# Designing a minibinder for a YceI family protein from Flavobacteriaceae

Target sequence: MKLKLIIVFCLSVFSVSSQELTQNSASVDFKIKNMGFNVDGFFSDVKIATNFKSNDLENSYIKGVINVTSIDTDIKKRDKHLLTADYFEAETFPFIKLSSKKIERKASNKYLLTASLTIKKTTKTIVIPLEIIESANSIAIKSSFSINRLDYEVGTSSWVLSDIVKIQINYTGNK

Starting binder: DELAQRFIDRARADQDYARRNHKKITAKQFEDLIYPVEFERFNFRKYPEAVAAANELIDLLKKYLAEARQ

Predicted structure:
Amino acid sequence: MKLKLIIVFCLSVFSVSSQELTQNSASVDFKIKNMGFNVDGFFSDVKIATNFKSNDLENSYIKGVINVTSIDTDIKKRDKHLLTADYFEAETFPFIKLSSKKIERKASNKYLLTASLTIKKTTKTIVIPLEIIESANSIAIKSSFSINRLDYEVGTSSWVLSDIVKIQINYTGNK
Amino acid sequence: DELAQRFIDRARADQDYARRNHKKITAKQFEDLIYPVEFERFNFRKYPEAVAAANELIDLLKKYLAEARQ
Repeated sequence: MKLKLIIVFCLSVFSVSSQELTQNSASVDFKIKNMGFNVDGFFSDVKIATNFKSNDLENSYIKGVINVTSIDTDIKKRDKHLLTADYFEAETFPFIKLSSKKIERKASNKYLLTASLTIKKTTKTIVIPLEIIESANSIAIKSSFSINRLDYEVGTSSWVLSDIVKIQINYTGNK
Repeated sequence: DELAQRFIDRARADQDYARRNHKKITAKQFEDLIYPVEFERFNFRKYPEAVAAANELIDLLKKYLAEARQ
């Protein structure tokens, strides 16, 4: 008596989610008018985590963390002052955080990021433009946008210090 | 020189604004303006007239701060 066992192998194709890129560089620069003059500053400790894939935006995310104590406005006394309770209150709120909610394509290399931005105790949803250039081994992300510092209780209303802060983000990461 | 003159003109305009509005401005708002003016005074430290204009503004802000705290 011969028992024929027919084993049918079903090939399961697992779609492996893209791994996070390795950050090569990240910068956050800002500009604000003080008495009508530009004050330029940056944060030197910026971490951006992303798995961005242009062909899978639904599963793509961007998260950012800034160490507030890394602020540099070229005047050390100003940097220290910005860490006080009146501004960033850095002992209580050491990090600025951004977490993506949605990434939408708008044109070639142009995207719209809907994200939660947390500064101090305030979280707000913002919509910012991204330019993303994807190459064989790397991704470059750029963004320019403005925020109102008073929305996050960073300082008070002033007739000399602008409410509007212009922000420039640059990121490069390796696949 | 052009930037220093713009700063002098701005500092004088801010003095005039403060004089016109000091009863509507809180002690906290006056206090919060002193460092911003001091930082621009530092940027223009090479120009004695700009430093003088900044000092006049700072003195006026401190005067109104003291009055607002009473």

All structures and outcomes described here are computed predictions, not experimental measurements.

## Y35L

Problem: What happens when leucine replaces Tyr35 in the binder's second helix?

Solution: Predicted binding is improved, and this mutant becomes the working design. Tyr35 rests against target Lys77 and His81. Leucine keeps only the His81 contact, while binder Glu38 gains a salt bridge to Lys77. The smaller side chain may fit this helical patch more comfortably.

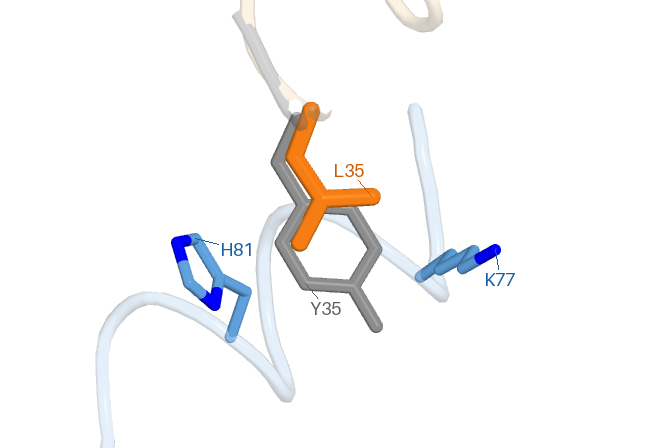
Y35L beside target Lys77 and His81, with the old side chain gray, the new one orange and target residues blue. Here and below, any dashes link polar atoms that lie close in one sampled model; the discussion ignores those that don't recur across predictions.

## F7W + D32L

Problem: How does the binder respond to a larger ring at position 7 and a nonpolar position 32?

Solution: Predicted binding is greatly reduced, and no reliable pose emerges. In the working design, Phe7 touches target Met35 and Phe37, and Asp32 hydrogen-bonds to target Thr156. Tryptophan may crowd its site, and leucine cannot make that side-chain bond, but their effects cannot be separated.

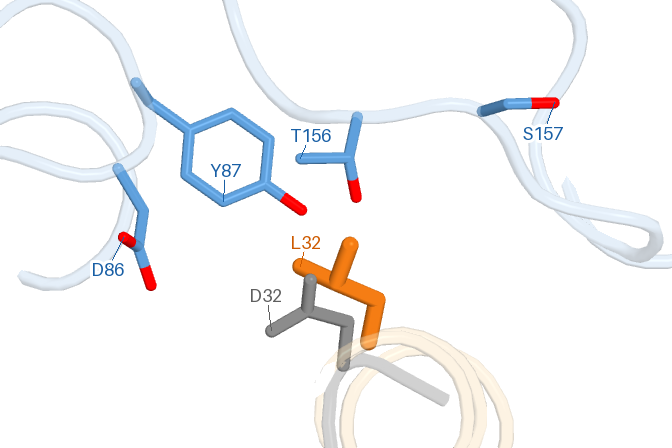
D32L, laid onto the earlier design's pose, with target Asp86, Tyr87, Thr156 and Ser157.

## F7Y + D32Q

Problem: What about tyrosine and glutamine at the same positions?

Solution: The pair is predicted to impair binding. Tyr7 keeps phenylalanine's contacts. Gln32 removes a negative charge near target Asp86 and hydrogen-bonds to target Thr156, including its backbone, though binder Glu38 loses its salt bridge. These contacts do not clearly explain the decline.

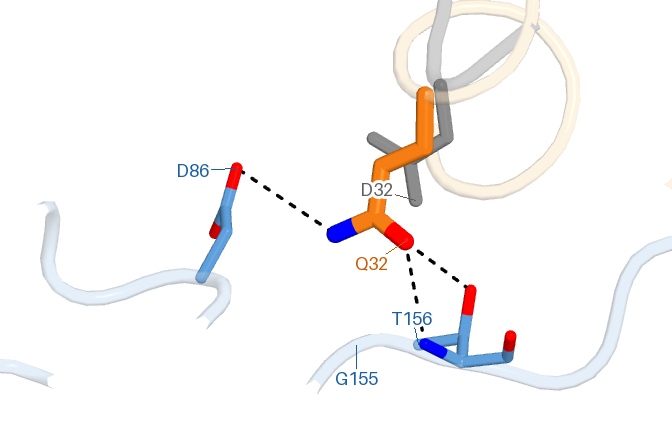
D32Q near target Asp86, Gly155 and Thr156.

## R6F

Problem: How does phenylalanine compare with Arg6 in the binder's first helix?

Solution: This replacement is predicted to be very harmful. Arg6 lies against target Phe37, and phenylalanine touches both Phe37 and Gly36. Despite that broader contact, arginine's charge or flexibility may matter more than an aromatic ring.

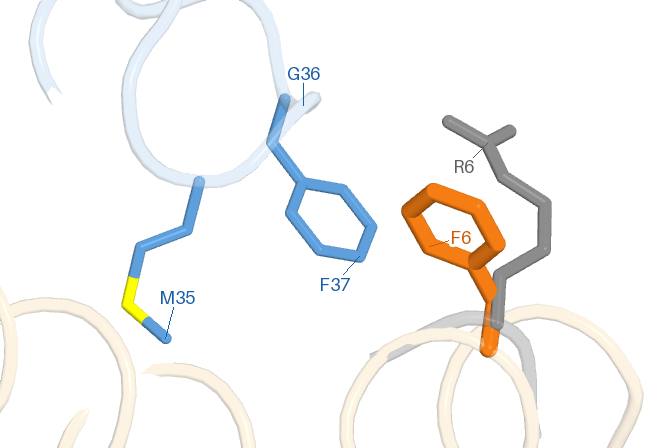
R6F beside target Met35, Gly36 and Phe37.

## P36T + L57W

Problem: What follows from threonine at binder position 36 and tryptophan at 57, in the third helix?

Solution: The combination is expected to reduce affinity. Thr36 retains proline's backbone hydrogen bond to target Asn34. Leu57 only grazes target Met35, whereas Trp57 meets target Trp159. Binder Asp32 trades target Thr156 for hydrogen bonds to His81 and Tyr87, Phe30 reaches Trp159, and Glu38 loses its salt bridge. The cause of the setback is unclear.

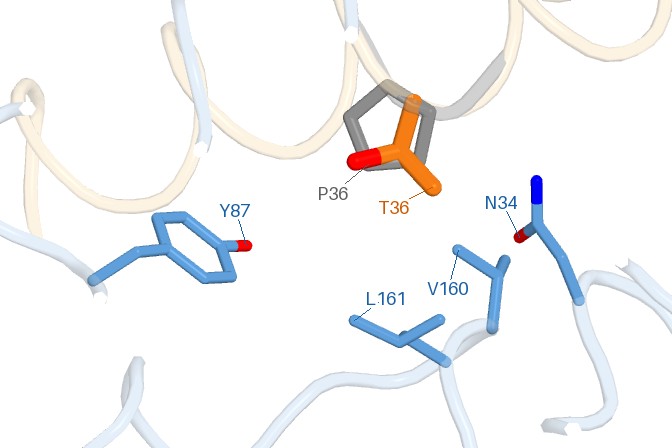
P36T with target Asn34, Tyr87, Val160 and Leu161.

## K28L + L33M

Problem: What is the effect of leucine at 28 and methionine at 33 in the binder's second helix?

Solution: Predicted binding is sharply reduced, with no dependable placement of the binder. In the working design, Lys28 forms a salt bridge with target Asp86, and Leu33 contacts target Trp159 and Val160. Losing the charge pair is a plausible cause, though methionine may contribute.

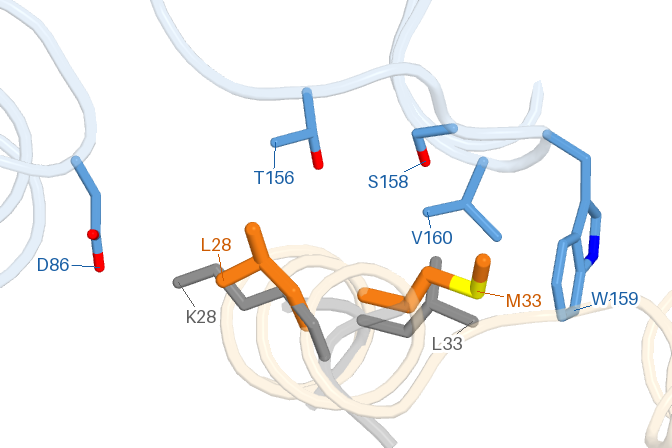
K28L + L33M with target Asp86, Thr156, Ser158, Trp159 and Val160.

## L33F + E40M

Problem: How do phenylalanine at binder position 33 and methionine at 40 fare?

Solution: Together they are predicted to be harmful. Phe33 keeps leucine's contacts with target Trp159 and Val160. Met40 still touches target Asn34 and Met35 and adds Phe37, but gives up glutamate's hydrogen bond to Asn34. Binder Pro36 gains contact with Val160, and Glu38's salt bridge disappears. Extra hydrophobic bulk does not seem to pay off in this pairing.

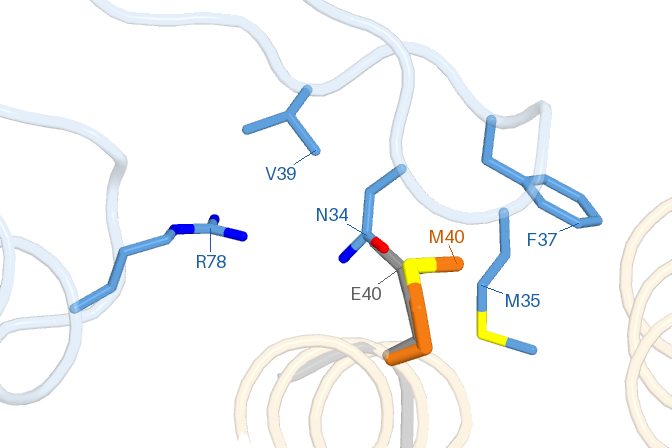
E40M among target Asn34, Met35, Phe37, Val39 and Arg78.

## L3V

Problem: Does shortening Leu3, near the start of the binder's first helix, matter?

Solution: Predicted binding is essentially unchanged, and the working design remains the Y35L mutant. Valine touches target Phe37 as leucine does, and binder Phe30 gains contact with target Trp159. Glu38's salt bridge is lost here too, which suggests that its absence alone does not explain the earlier declines.

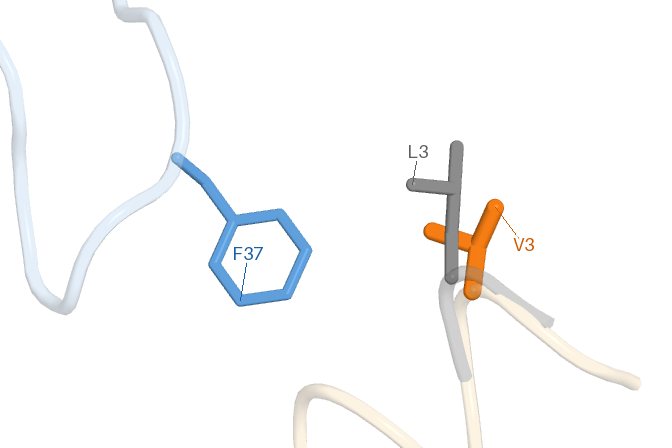
L3V beside target Phe37.

## R6S + L35I

Problem: What results from serine at binder position 6 and isoleucine at 35?

Solution: This mutant is predicted to impair binding severely, and its pose is uncertain. Serine may be too short to cover target Phe37 as Arg6 does. Isoleucine branches closer to the backbone than leucine and may sit differently against target His81. Either could be responsible.

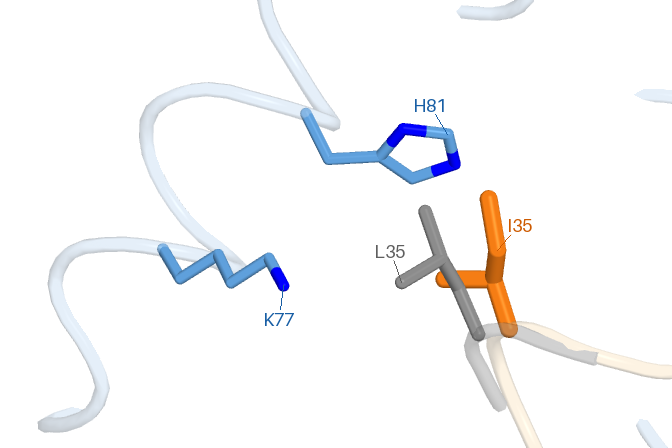
L35I with target Lys77 and His81.

## R6M + L33I

Problem: How does the binder fare with methionine at 6 and isoleucine at 33?

Solution: A large reduction in affinity is expected. Met6 still touches target Phe37, and Ile33 still meets target Trp159 and Val160, while binder Glu38's salt bridge is lost. The contacts explain little. Every mutant lacking Arg6 does much worse, hinting that its charged group matters, although only R6F isolates that position.

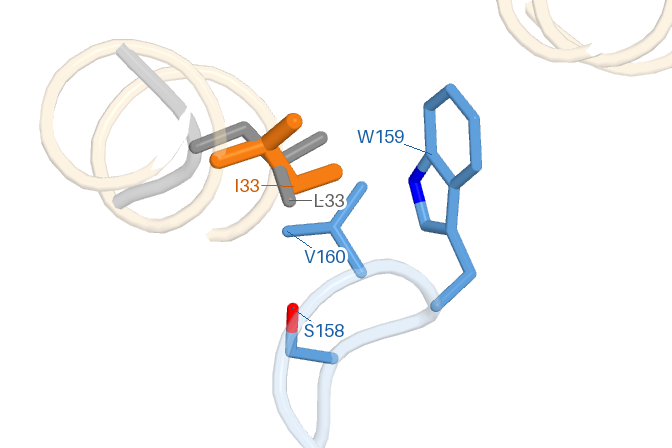
L33I beside target Ser158, Trp159 and Val160.

## P36N

Problem: What does asparagine do in place of Pro36 in the binder's second helix?

Solution: Predicted binding is greatly improved, and P36N joins Y35L in the working design. The backbone hydrogen bond to target Asn34 persists. Binder Asp32 leaves target Thr156 and the like-charged Asp86 to hydrogen-bond with His81 and Tyr87. Binder Phe30 gains target Trp159, while Leu3 loses target Phe37.

Removing proline may let the helix settle better. However, P36T + L57W shows the same Asp32 shift and fares worse, so that shift is no guarantee.

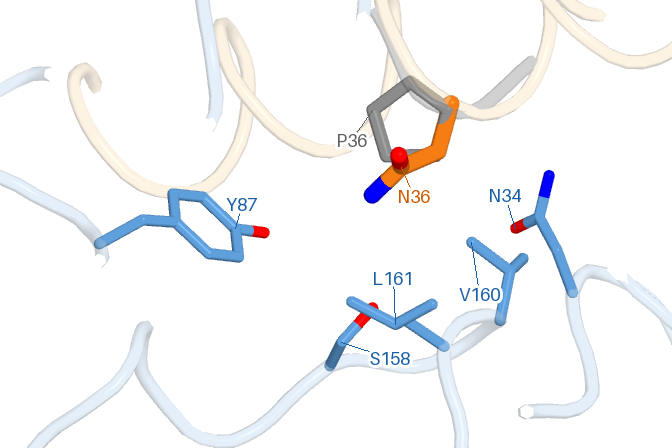
P36N with target Asn34, Tyr87, Ser158, Val160 and Leu161.

## N36I + L61V

Problem: What happens with isoleucine at binder position 36 and valine at 61, in the third helix?

Solution: The pair is predicted to be highly harmful. Ile36 keeps the backbone bond to target Asn34 and adds contact with target Val160 and Leu161. Val61 loses leucine's faint touch on target Trp159, to which binder Asp14 gains a hydrogen bond. Both isoleucine and threonine branch near the backbone, which may suit position 36 poorly, but neither is tested alone.

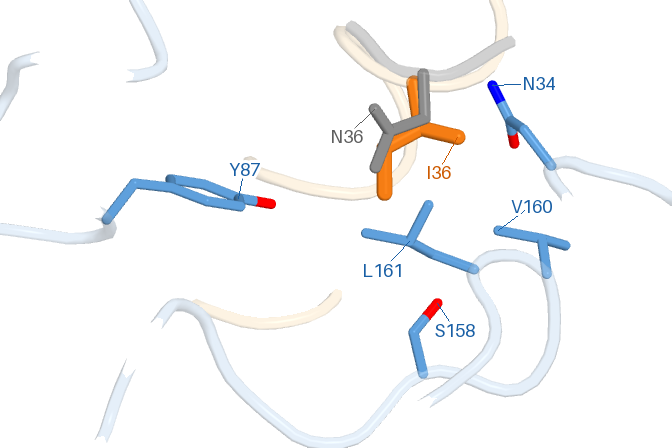
N36I with target Asn34, Tyr87, Ser158, Val160 and Leu161.

## R10I + L33D

Problem: What is the outcome of isoleucine at binder position 10 and aspartate at 33?

Solution: Predicted binding is reduced. Ile10 keeps target Met35 and adds Phe37, but loses arginine's hydrogen bond to the backbone of target Trp159. Asp33 hydrogen-bonds to target Ser158 and stays against Trp159 and Val160. Binder Gln29 and Glu40 gain contacts, while Phe30 leaves Trp159. The lost arginine bond, or a charge beside nonpolar side chains, may outweigh the gains.

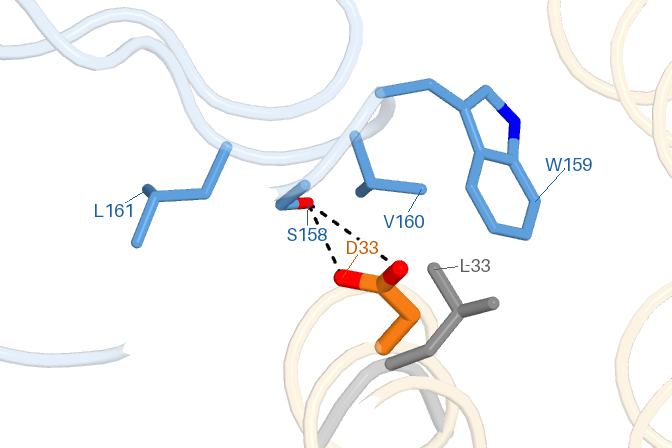
L33D beside target Ser158, Trp159, Val160 and Leu161.

## Q5R + L35F

Problem: How do arginine at binder position 5 and phenylalanine at 35 affect the interface?

Solution: They are expected to reduce affinity markedly. Neither Gln5 nor Arg5 makes lasting contact with the target, and Phe35 touches target His81 as leucine does. Binder Asn36 gains packing against target Asn34, and Phe30 loses target Trp159. Since leucine also outperforms tyrosine, a ring at 35 is the likelier problem, though Q5R cannot be excluded.

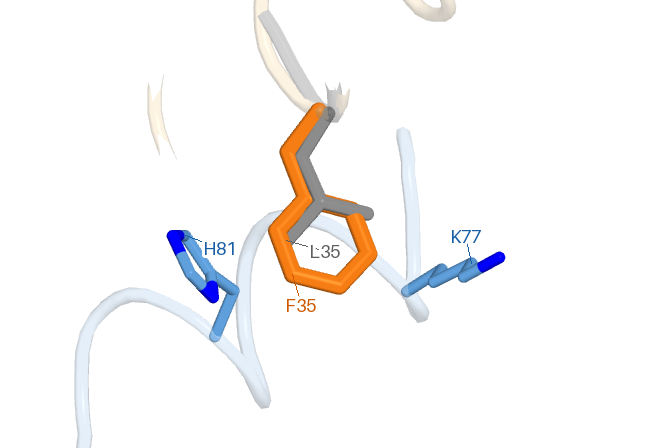
L35F with target Lys77 and His81.

## L33A + E40A

Problem: What happens when Leu33 and Glu40 in the binder's second helix both become alanine?

Solution: The pair is expected to enhance affinity, and both replacements enter the working design. Ala33 still contacts target Trp159 and Val160. Ala40 keeps target Met35 but loses glutamate's packing and hydrogen bond with target Asn34. Binder Asp14 gains packing and a backbone hydrogen bond with Trp159, and Gln29 meets target Thr156. Binder Ala18 loses Trp159, and Asp32 loses its bond to target His81.

Small, helix-favoring side chains may let the binder nestle against the target's loops, but neither replacement can be credited alone.

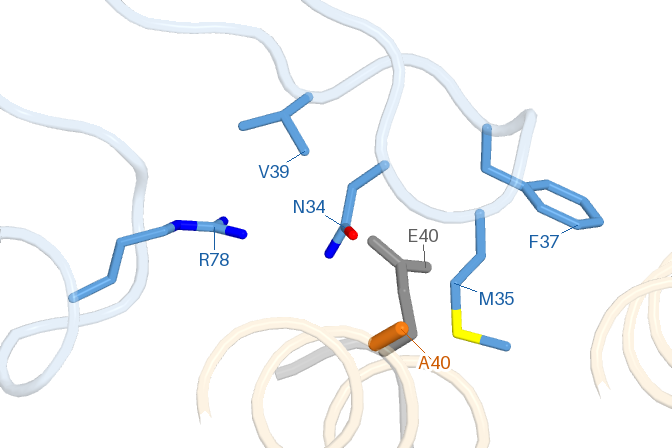
E40A among target Asn34, Met35, Phe37, Val39 and Arg78.

## What this target wants from a binder

The best design carries L33A + Y35L + P36N + E40A. Its predicted binding is greatly improved over the start, and its interface is modelled with confidence.

Final binder: DELAQRFIDRARADQDYARRNHKKITAKQFEDAILNVEFARFNFRKYPEAVAAANELIDLLKKYLAEARQ

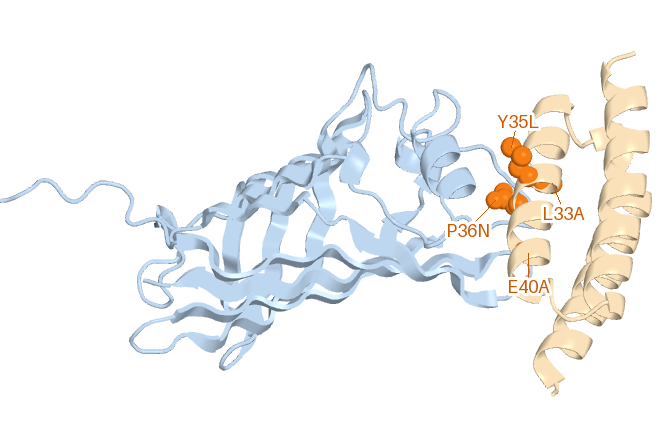
The whole final complex, with the target pale blue, the binder pale orange and side chains that differ from the start as orange spheres.

The predictions favor a largely nonpolar surface around two target patches. Binder Leu3, Arg6, Phe7 and Phe44 cover target Phe37, while Phe7, Arg10, Val37 and Ala40 meet neighboring Met35. Target Trp159 is surrounded by binder Asp14, Tyr17, Ile25, Phe30, Ala33 and Leu61. On the target's helical side, binder Leu35 touches His81, and Phe39 spans Ile75, Lys77, Arg78 and His81. Several of these residues, including Phe39, are never varied, so their ideal side chains remain unknown.

Polar partners complete the modelled interface: binder Lys28 pairs with target Asp86, Asp32 hydrogen-bonds to target Tyr87, and Arg10 to the backbone of target Trp159.

The clearest predicted preferences in the binder are arginine at 6, leucine at 35, asparagine at 36, and alanines together at 33 and 40, while position 3 tolerates valine. The predictions disfavor rings at 6 and 35 and proline at 36. On the weaker evidence of paired replacements, they also argue against enlarging Phe7, adding bulk at 33 and 40, branching near the backbone at 36, and giving up Arg10, Lys28 or Asp32.